The target is the Sporulation initiation factor Spo0A C-terminal domain-containing protein from Eubacteriales.

Target sequence: MEKSERIIRTIIGAEKANTHALALSVEVMADLLFRQKIPMDDIYVGSDVYPVVAKRSGKSLTAATRQIERTANLCLDALHSPLAKQYIGRTISARPTPRMLIIYLAFYVHFDKPFFEVIQEHPSLLF

Starting minibinder: QQQDEDEDSEAEIRVLAEFLAELFKKASEAQLESVIKELKKRSNSKFAQLFAPILEELLKKKSQ

Predicted structure:
């Protein structure tokens, strides 16, 4: 949890960032991917992630969803070439959705390596 | 059925599938066959549905 918030805050570059909801999303996603071993394509953020975050943060589903996606978009706005290579593992050619950002961050938090470096070594993690 | 927030995942899956396809150009025929077999076990996976035909075409070209 603290690691996820620190990484998100570092990417956004602002101390004022409300990181908690997105950080919980990242932790929930990492549990689904790496402990439960559910393939990425079988994970739906609207049913498998956001409701869990809403419950754990004491917010409505709508409020949690808005906060998660707002903070994710702040990350995406900040992920210029050097940061994108550092945290995702390649330059962003098409803007990721909040869902894909949560997946990328879950990989980074779990492996201490960017997503594209991890899947280059272990592509079976995606299927 | 899936929720609307996942509609754009096909475009992201295609970018990922193309990245992985480039990595598998160096793979042996045996490695390609193994991965294709594993992907076909996942009949409901959109990633597998997109990626397996790409690898099958690559395998076909390598065996010519």
């Amino acid at each position: 949890m603290e690691k996820s918030e620190r990484i998100i805050r570092t990417i956004i570059g602002a101390e004022k960032a409300n990181t908690h909801a997105l950080a919980l999303s990242v932790e929930v996603m990492a549990d689904l991917l790496f402990r439960q071993k559910i393939p990425m394509d079988d994970i739906y953020v609207g049913s498998d992630v956001y409701p869990v975050v809403a419950k754990r943060s004491g917010k409505s589903l709508t409020a949690a969803t808005r906060q998660i996606e707002r903070t994710a978009n702040l990350c995406l706005d900040a992920l210029h070439s050097p940061l994108a290579k550092q945290y995702i593992g390649r330059t962003i050619s098409a803007r990721p959705t909040p869902r894909m950002l949560i997946i990328y961050l879950a990989f980074y938090v779990h492996f201490d390596k960017p997503f594209f470096e991890v899947i280059q070594e272990h592509p079976s993690l995606l299927f | 059925q899936q929720q609307d927030e996942d509609e754009d995942s096909e475009a992201e899956i295609r970018v990922l599938a193309e990245f992985l396809a480039e990595l598998f150009k160096k793979a042996s025929e045996a490695q390609l066959e193994s991965v294709i077999k594993e992907l076909k076990k996942r009949s409901n996976s959109k990633f597998a549905q997109l990626f397996a035909p790409i690898l099958e075409e690559l395998l076909k070209k390598k065996s010519q």

All structures and binding effects here come from computation, not measurement.

Round 1 makes the mutation L23A in the binder's first helix, where the leucine rests against target Q120. What this variant is predicted to do to binding, relative to the start, is improve it, so it becomes the running best. The alanine only grazes Q120. Elsewhere, binder E5 picks up target Y44 and V45, while binder D6 loses its salt bridge to target R99. A smaller side chain may let the binder settle differently.

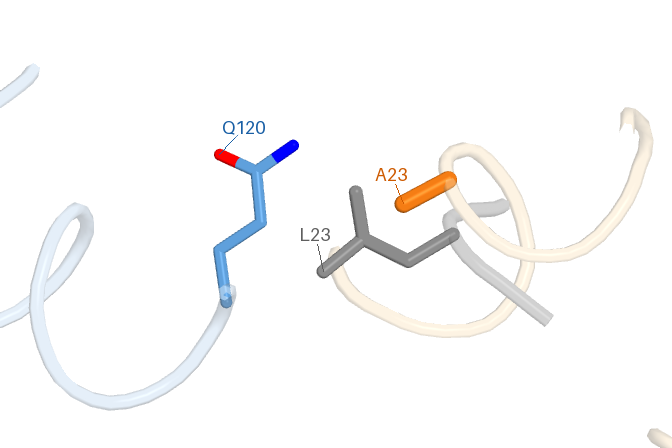
L23A beside target Q120, with the old side chain gray, the new one orange and target residues blue. Here and below, any dashes link polar atoms that lie close in one sampled model; the text follows the consensus of the predictions, so the two can differ.

Round 2 tries D8N on a binder loop aspartate that lies against target T97. Introducing it lowers the predicted affinity, and D8 stays. The asparagine still touches T97, but binder Q2 and E5 let go of target Y44. With size nearly unchanged, the lost negative charge is the likely cause.

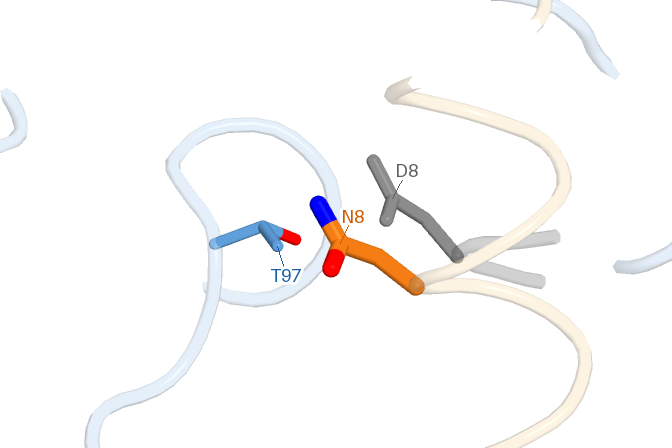
D8N next to target T97.

Round 3 is L16M, at a first-helix leucine nestled among target M40, F115, F116 and L126. Per the model, it probably lowers affinity, so it is dropped. Methionine reaches target M100 but gives up L126. A branched, less flexible leucine may simply fit this hydrophobic patch better.

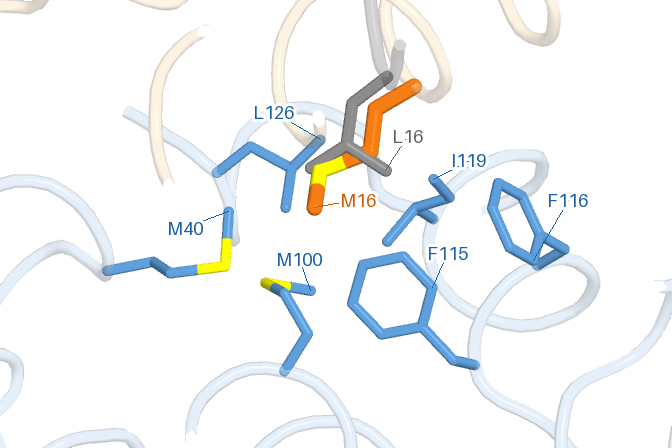
L16M among target M40, M100, F115, F116, I119 and L126.

Round 4 pairs E38K with L39M in the second helix. Binder E38 has no regular partner on the target, and L39 leans on target F127. The computed effect is better binding, and both mutations are carried forward. K38 hydrogen-bonds to the F127 backbone, and M39 keeps the packing. The pose also shifts, bringing binder L20 onto target L126 and F127. Since F127 ends the target chain, lysine plausibly suits its carboxylate better than glutamate does, but neither mutation is tested alone.

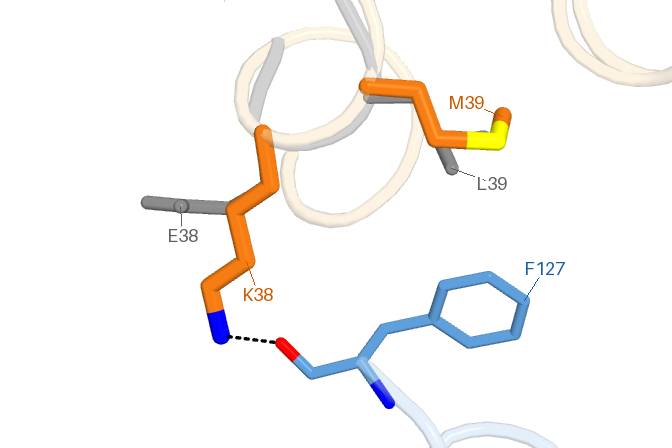
E38K and L39M around target F127, with the old binder laid onto the new pose.

Round 5 makes F24L in the first helix, where the ring contacts target P123 and F127. Introducing it sharply lowers the expected affinity, so F24 stays. Leucine holds P123 but misses F127, and binder L20 and K38 lose their hold on F127 as well. The ring seems to help position the target's terminal residue for its other partners.

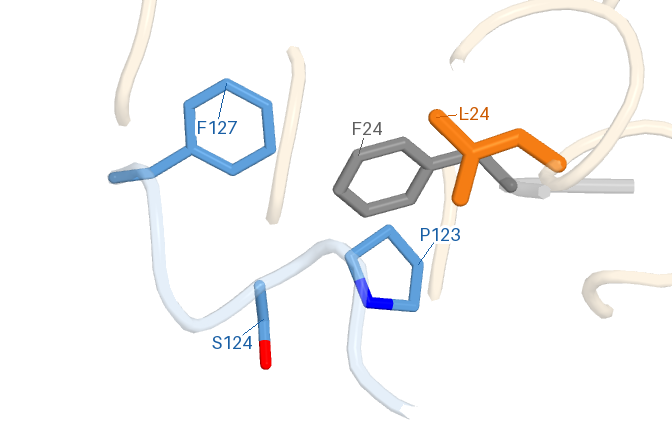
F24L near target P123, S124 and F127.

Round 6 tries L20D, at a leucine surrounded by target I119, P123, L126 and F127. Per the model, affinity probably falls a long way, and the mutation is discarded. No reliable bound pose emerges, so there are no new contacts to read. Burying a charge among nonpolar side chains would cost a lot of hydration energy, which is the likely trouble.

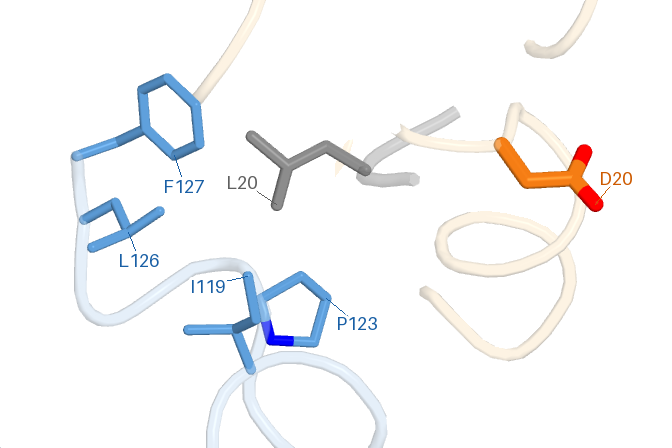
L20D laid onto the earlier design's pose, with target I119, P123, L126 and F127.

Round 7 is D4N in the binder's N-terminal loop, where the aspartate makes no lasting target contact. What it does to predicted binding is improve it, giving a new running best. N4 lies against target Y44 and R99 and hydrogen-bonds to the arginine. The neutral amide may help a loose stretch of chain settle on the target.

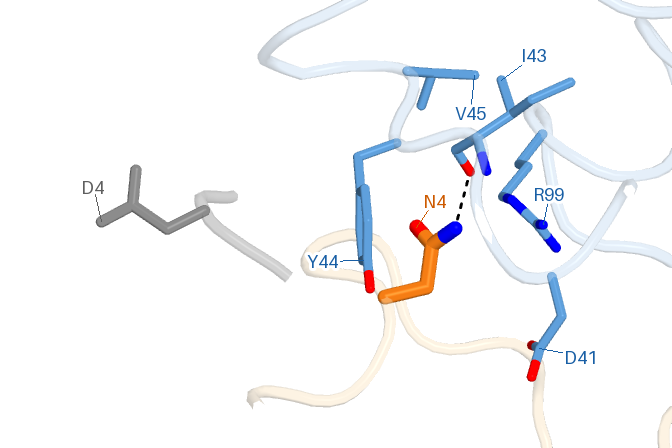
D4N with target D41, I43, Y44, V45 and R99, the old binder laid onto the new pose.

Round 8 makes Q3N next door, where the glutamine just brushes target Y44. Introducing it leaves the modelled affinity about where it was, so Q3 stays. N3 skims target G46, binder D6 regains its salt bridge to target R99, and binder N4 loses its hydrogen bond there. These trades may roughly cancel.

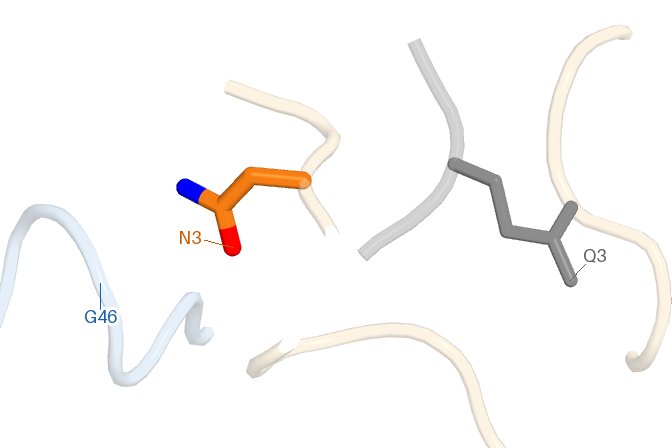
Q3N near target G46, with the old binder laid onto the new pose.

Round 9 combines D8I and A23Y. Binder D8 now hydrogen-bonds to target T97 and forms a salt bridge with R99, while binder A23 sits against target Q120 and P123. Per the model, the pair probably cuts affinity severely, and neither is kept. The variant cannot be placed on the target with confidence. Isoleucine cannot make the aspartate's polar contacts, and tyrosine may crowd a spot where alanine beat leucine, so either or both could be responsible.

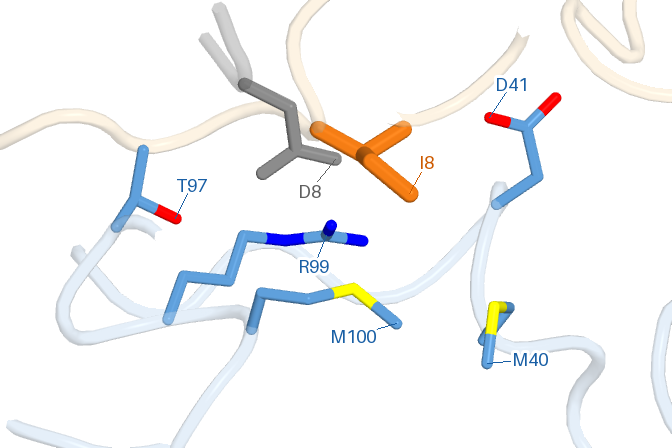
D8I among target M40, D41, T97, R99 and M100.

Round 10 tries E5P, at a loop glutamate that by now only grazes target Y44. The predicted result is better binding, and P5 joins the running best. Proline tucks against target V45 and Y50, and binder D6 gains packing with target Y44 and a salt bridge to R99. In exchange, binder N4 and D8 lose hydrogen bonds to target R99 and T97, respectively. The ring probably supplies nonpolar contact while stiffening the loop.

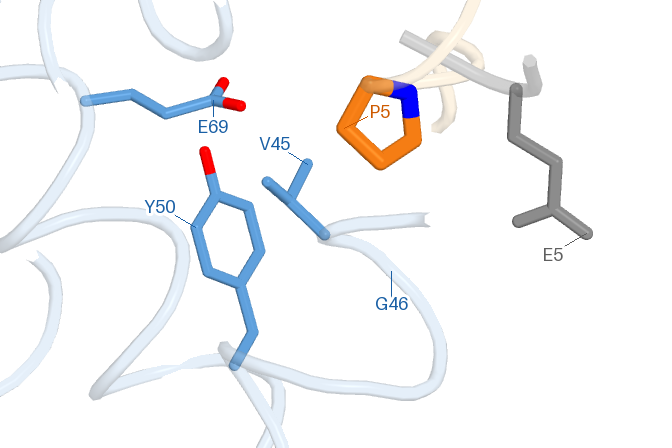
E5P with target V45, G46, Y50 and E69, the old binder laid onto the new pose.

Round 11 is K26S in the first helix. The lysine forms a salt bridge with target E121 and a hydrogen bond to the Q120 backbone. Introducing serine keeps the computed affinity about level, and the running best is unchanged. S26 has no stable contact with the target, so the lysine's bonds appear to be worth little, perhaps because water competes for them.

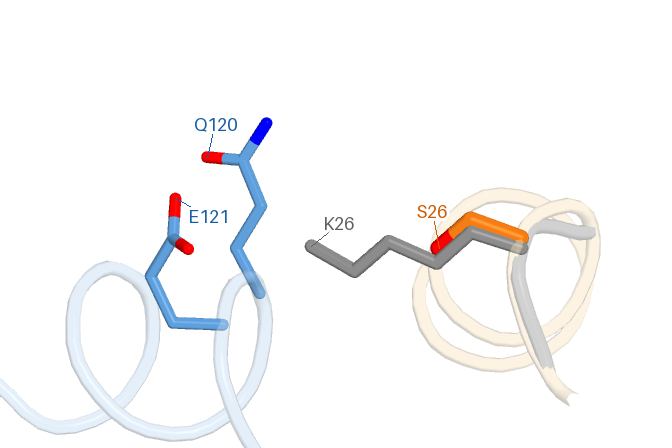
K26S beside target Q120 and E121.

Round 12 makes F24Y, adding a hydroxyl to the ring that meets target P123 and F127. Per the model, it probably lowers affinity, so it is set aside. Tyrosine keeps both partners, but binder L20 comes off target F127, and binder E12 swaps a hydrogen bond to target T97 for one to Y104. The hydroxyl may nudge a closely fitted cluster out of place.

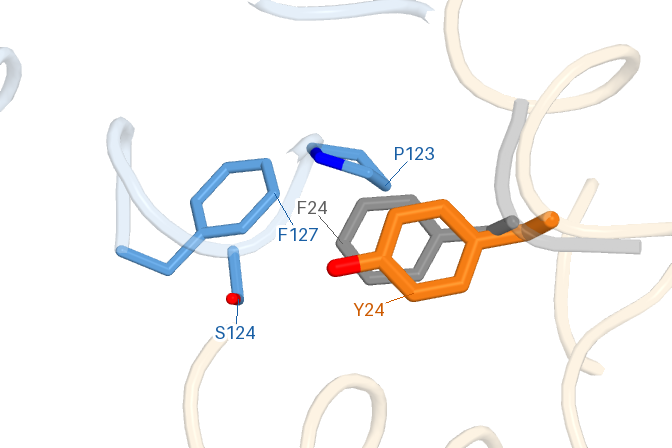
F24Y against target P123, S124 and F127.

Round 13 couples F24Y with E7T, at a loop residue in glancing contact with target T97. What the pair does to predicted binding, relative to the running best, is reduce it, and both are dropped. T7 is just as marginal, and Y24 again meets target P123 and F127. Since F24Y alone also loses ground, it is the likelier cause, and E7T does not rescue it.

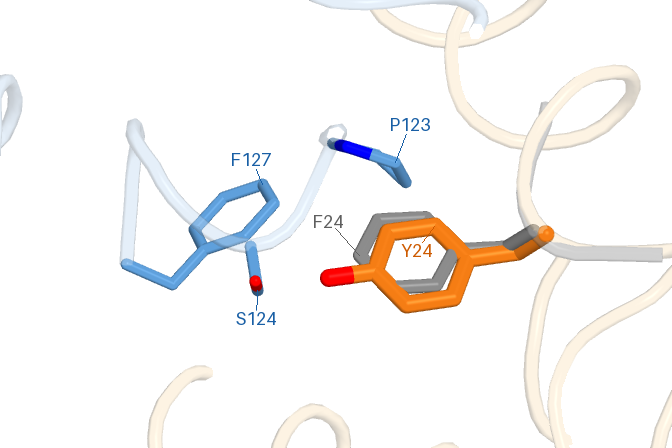
F24Y in the double mutant, with target P123, S124 and F127.

Round 14 tries F24Q, putting a polar amide where the ring touches target P123 and F127. Introducing it lowers the expected affinity drastically, so phenylalanine remains. Glutamine hardly reaches P123 and loses F127, and binder L20 and A23 slip off those residues too (F127 and P123, respectively). Taken with leucine and tyrosine, this suggests the site needs an aromatic ring, preferably a wholly nonpolar one.

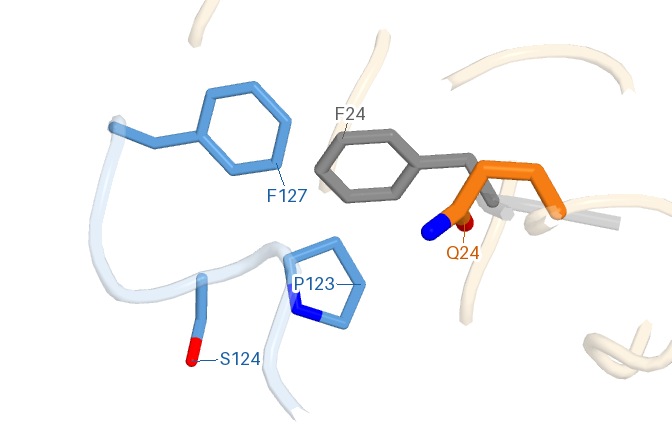
F24Q near target P123, S124 and F127.

Round 15 is A11E, at a first-helix alanine that lightly touches target A94. Per the model, it probably does not alter affinity, and it is not adopted. Glutamate makes fuller contact with A94, and binder D8 gains a salt bridge to target R99. The contacts don't explain why no benefit follows.

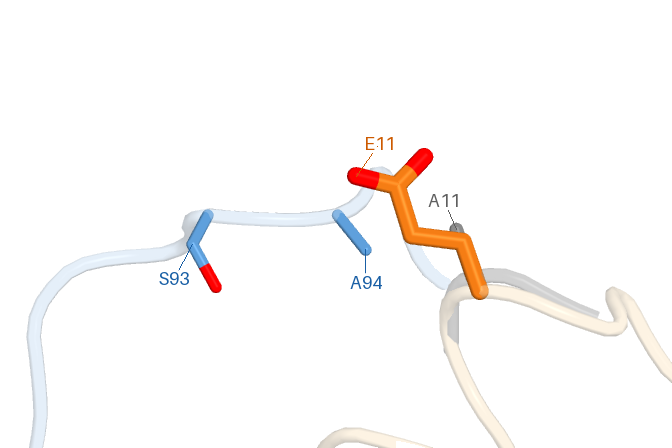
A11E beside target S93 and A94.

Round 16 tries A11S at the same spot by target A94. What this does to computed binding is essentially nothing, so A11 stays. Serine also just brushes A94, which fits a tolerant position at the rim of the interface.

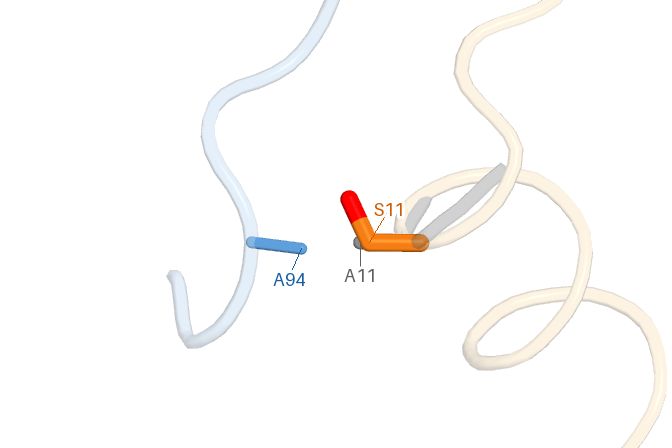
A11S beside target A94.

The best design overall is the one from round 10, which carries D4N, E5P, L23A, E38K and L39M. It is predicted to bind far better than the start, with a confidently modelled interface.

Final sequence: QQQNPDEDSEAEIRVLAEFLAEAFKKASEAQLESVIKKMKKRSNSKFAQLFAPILEELLKKKSQ

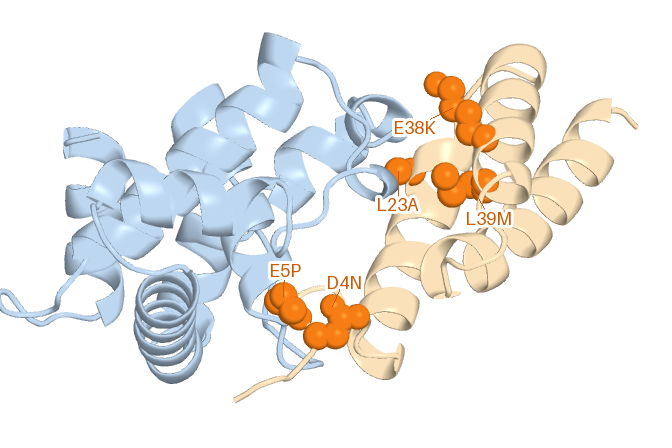
The whole final complex, with the target pale blue, the binder pale orange and side chains changed from the start as orange spheres.

What the predictions favor most is nonpolar packing on the target's C-terminal stretch. That means leucine at binder position 16 against target M40 and F115, leucine at 20 against I119, P123, L126 and F127, and phenylalanine at 24 against P123 and F127, with a small residue at 23. Binder F19 covers target F116 and I119, and binder V35, F47 and F51 help enclose target F127, though none of these is varied. Binder K38 and M39 are favored there as a pair.

In the binder's N-terminal loop, the predictions favor asparagine at 4, proline at 5 against target V45 and Y50, and aspartate at 8 near target T97 and R99. Binder positions 3, 11 and 26 tolerate the substitutions tried. The changes to avoid most are aspartate at 20, loss of the ring at 24, and D8I combined with A23Y. Even the conservative-looking D8N, L16M and F24Y carry a predicted cost.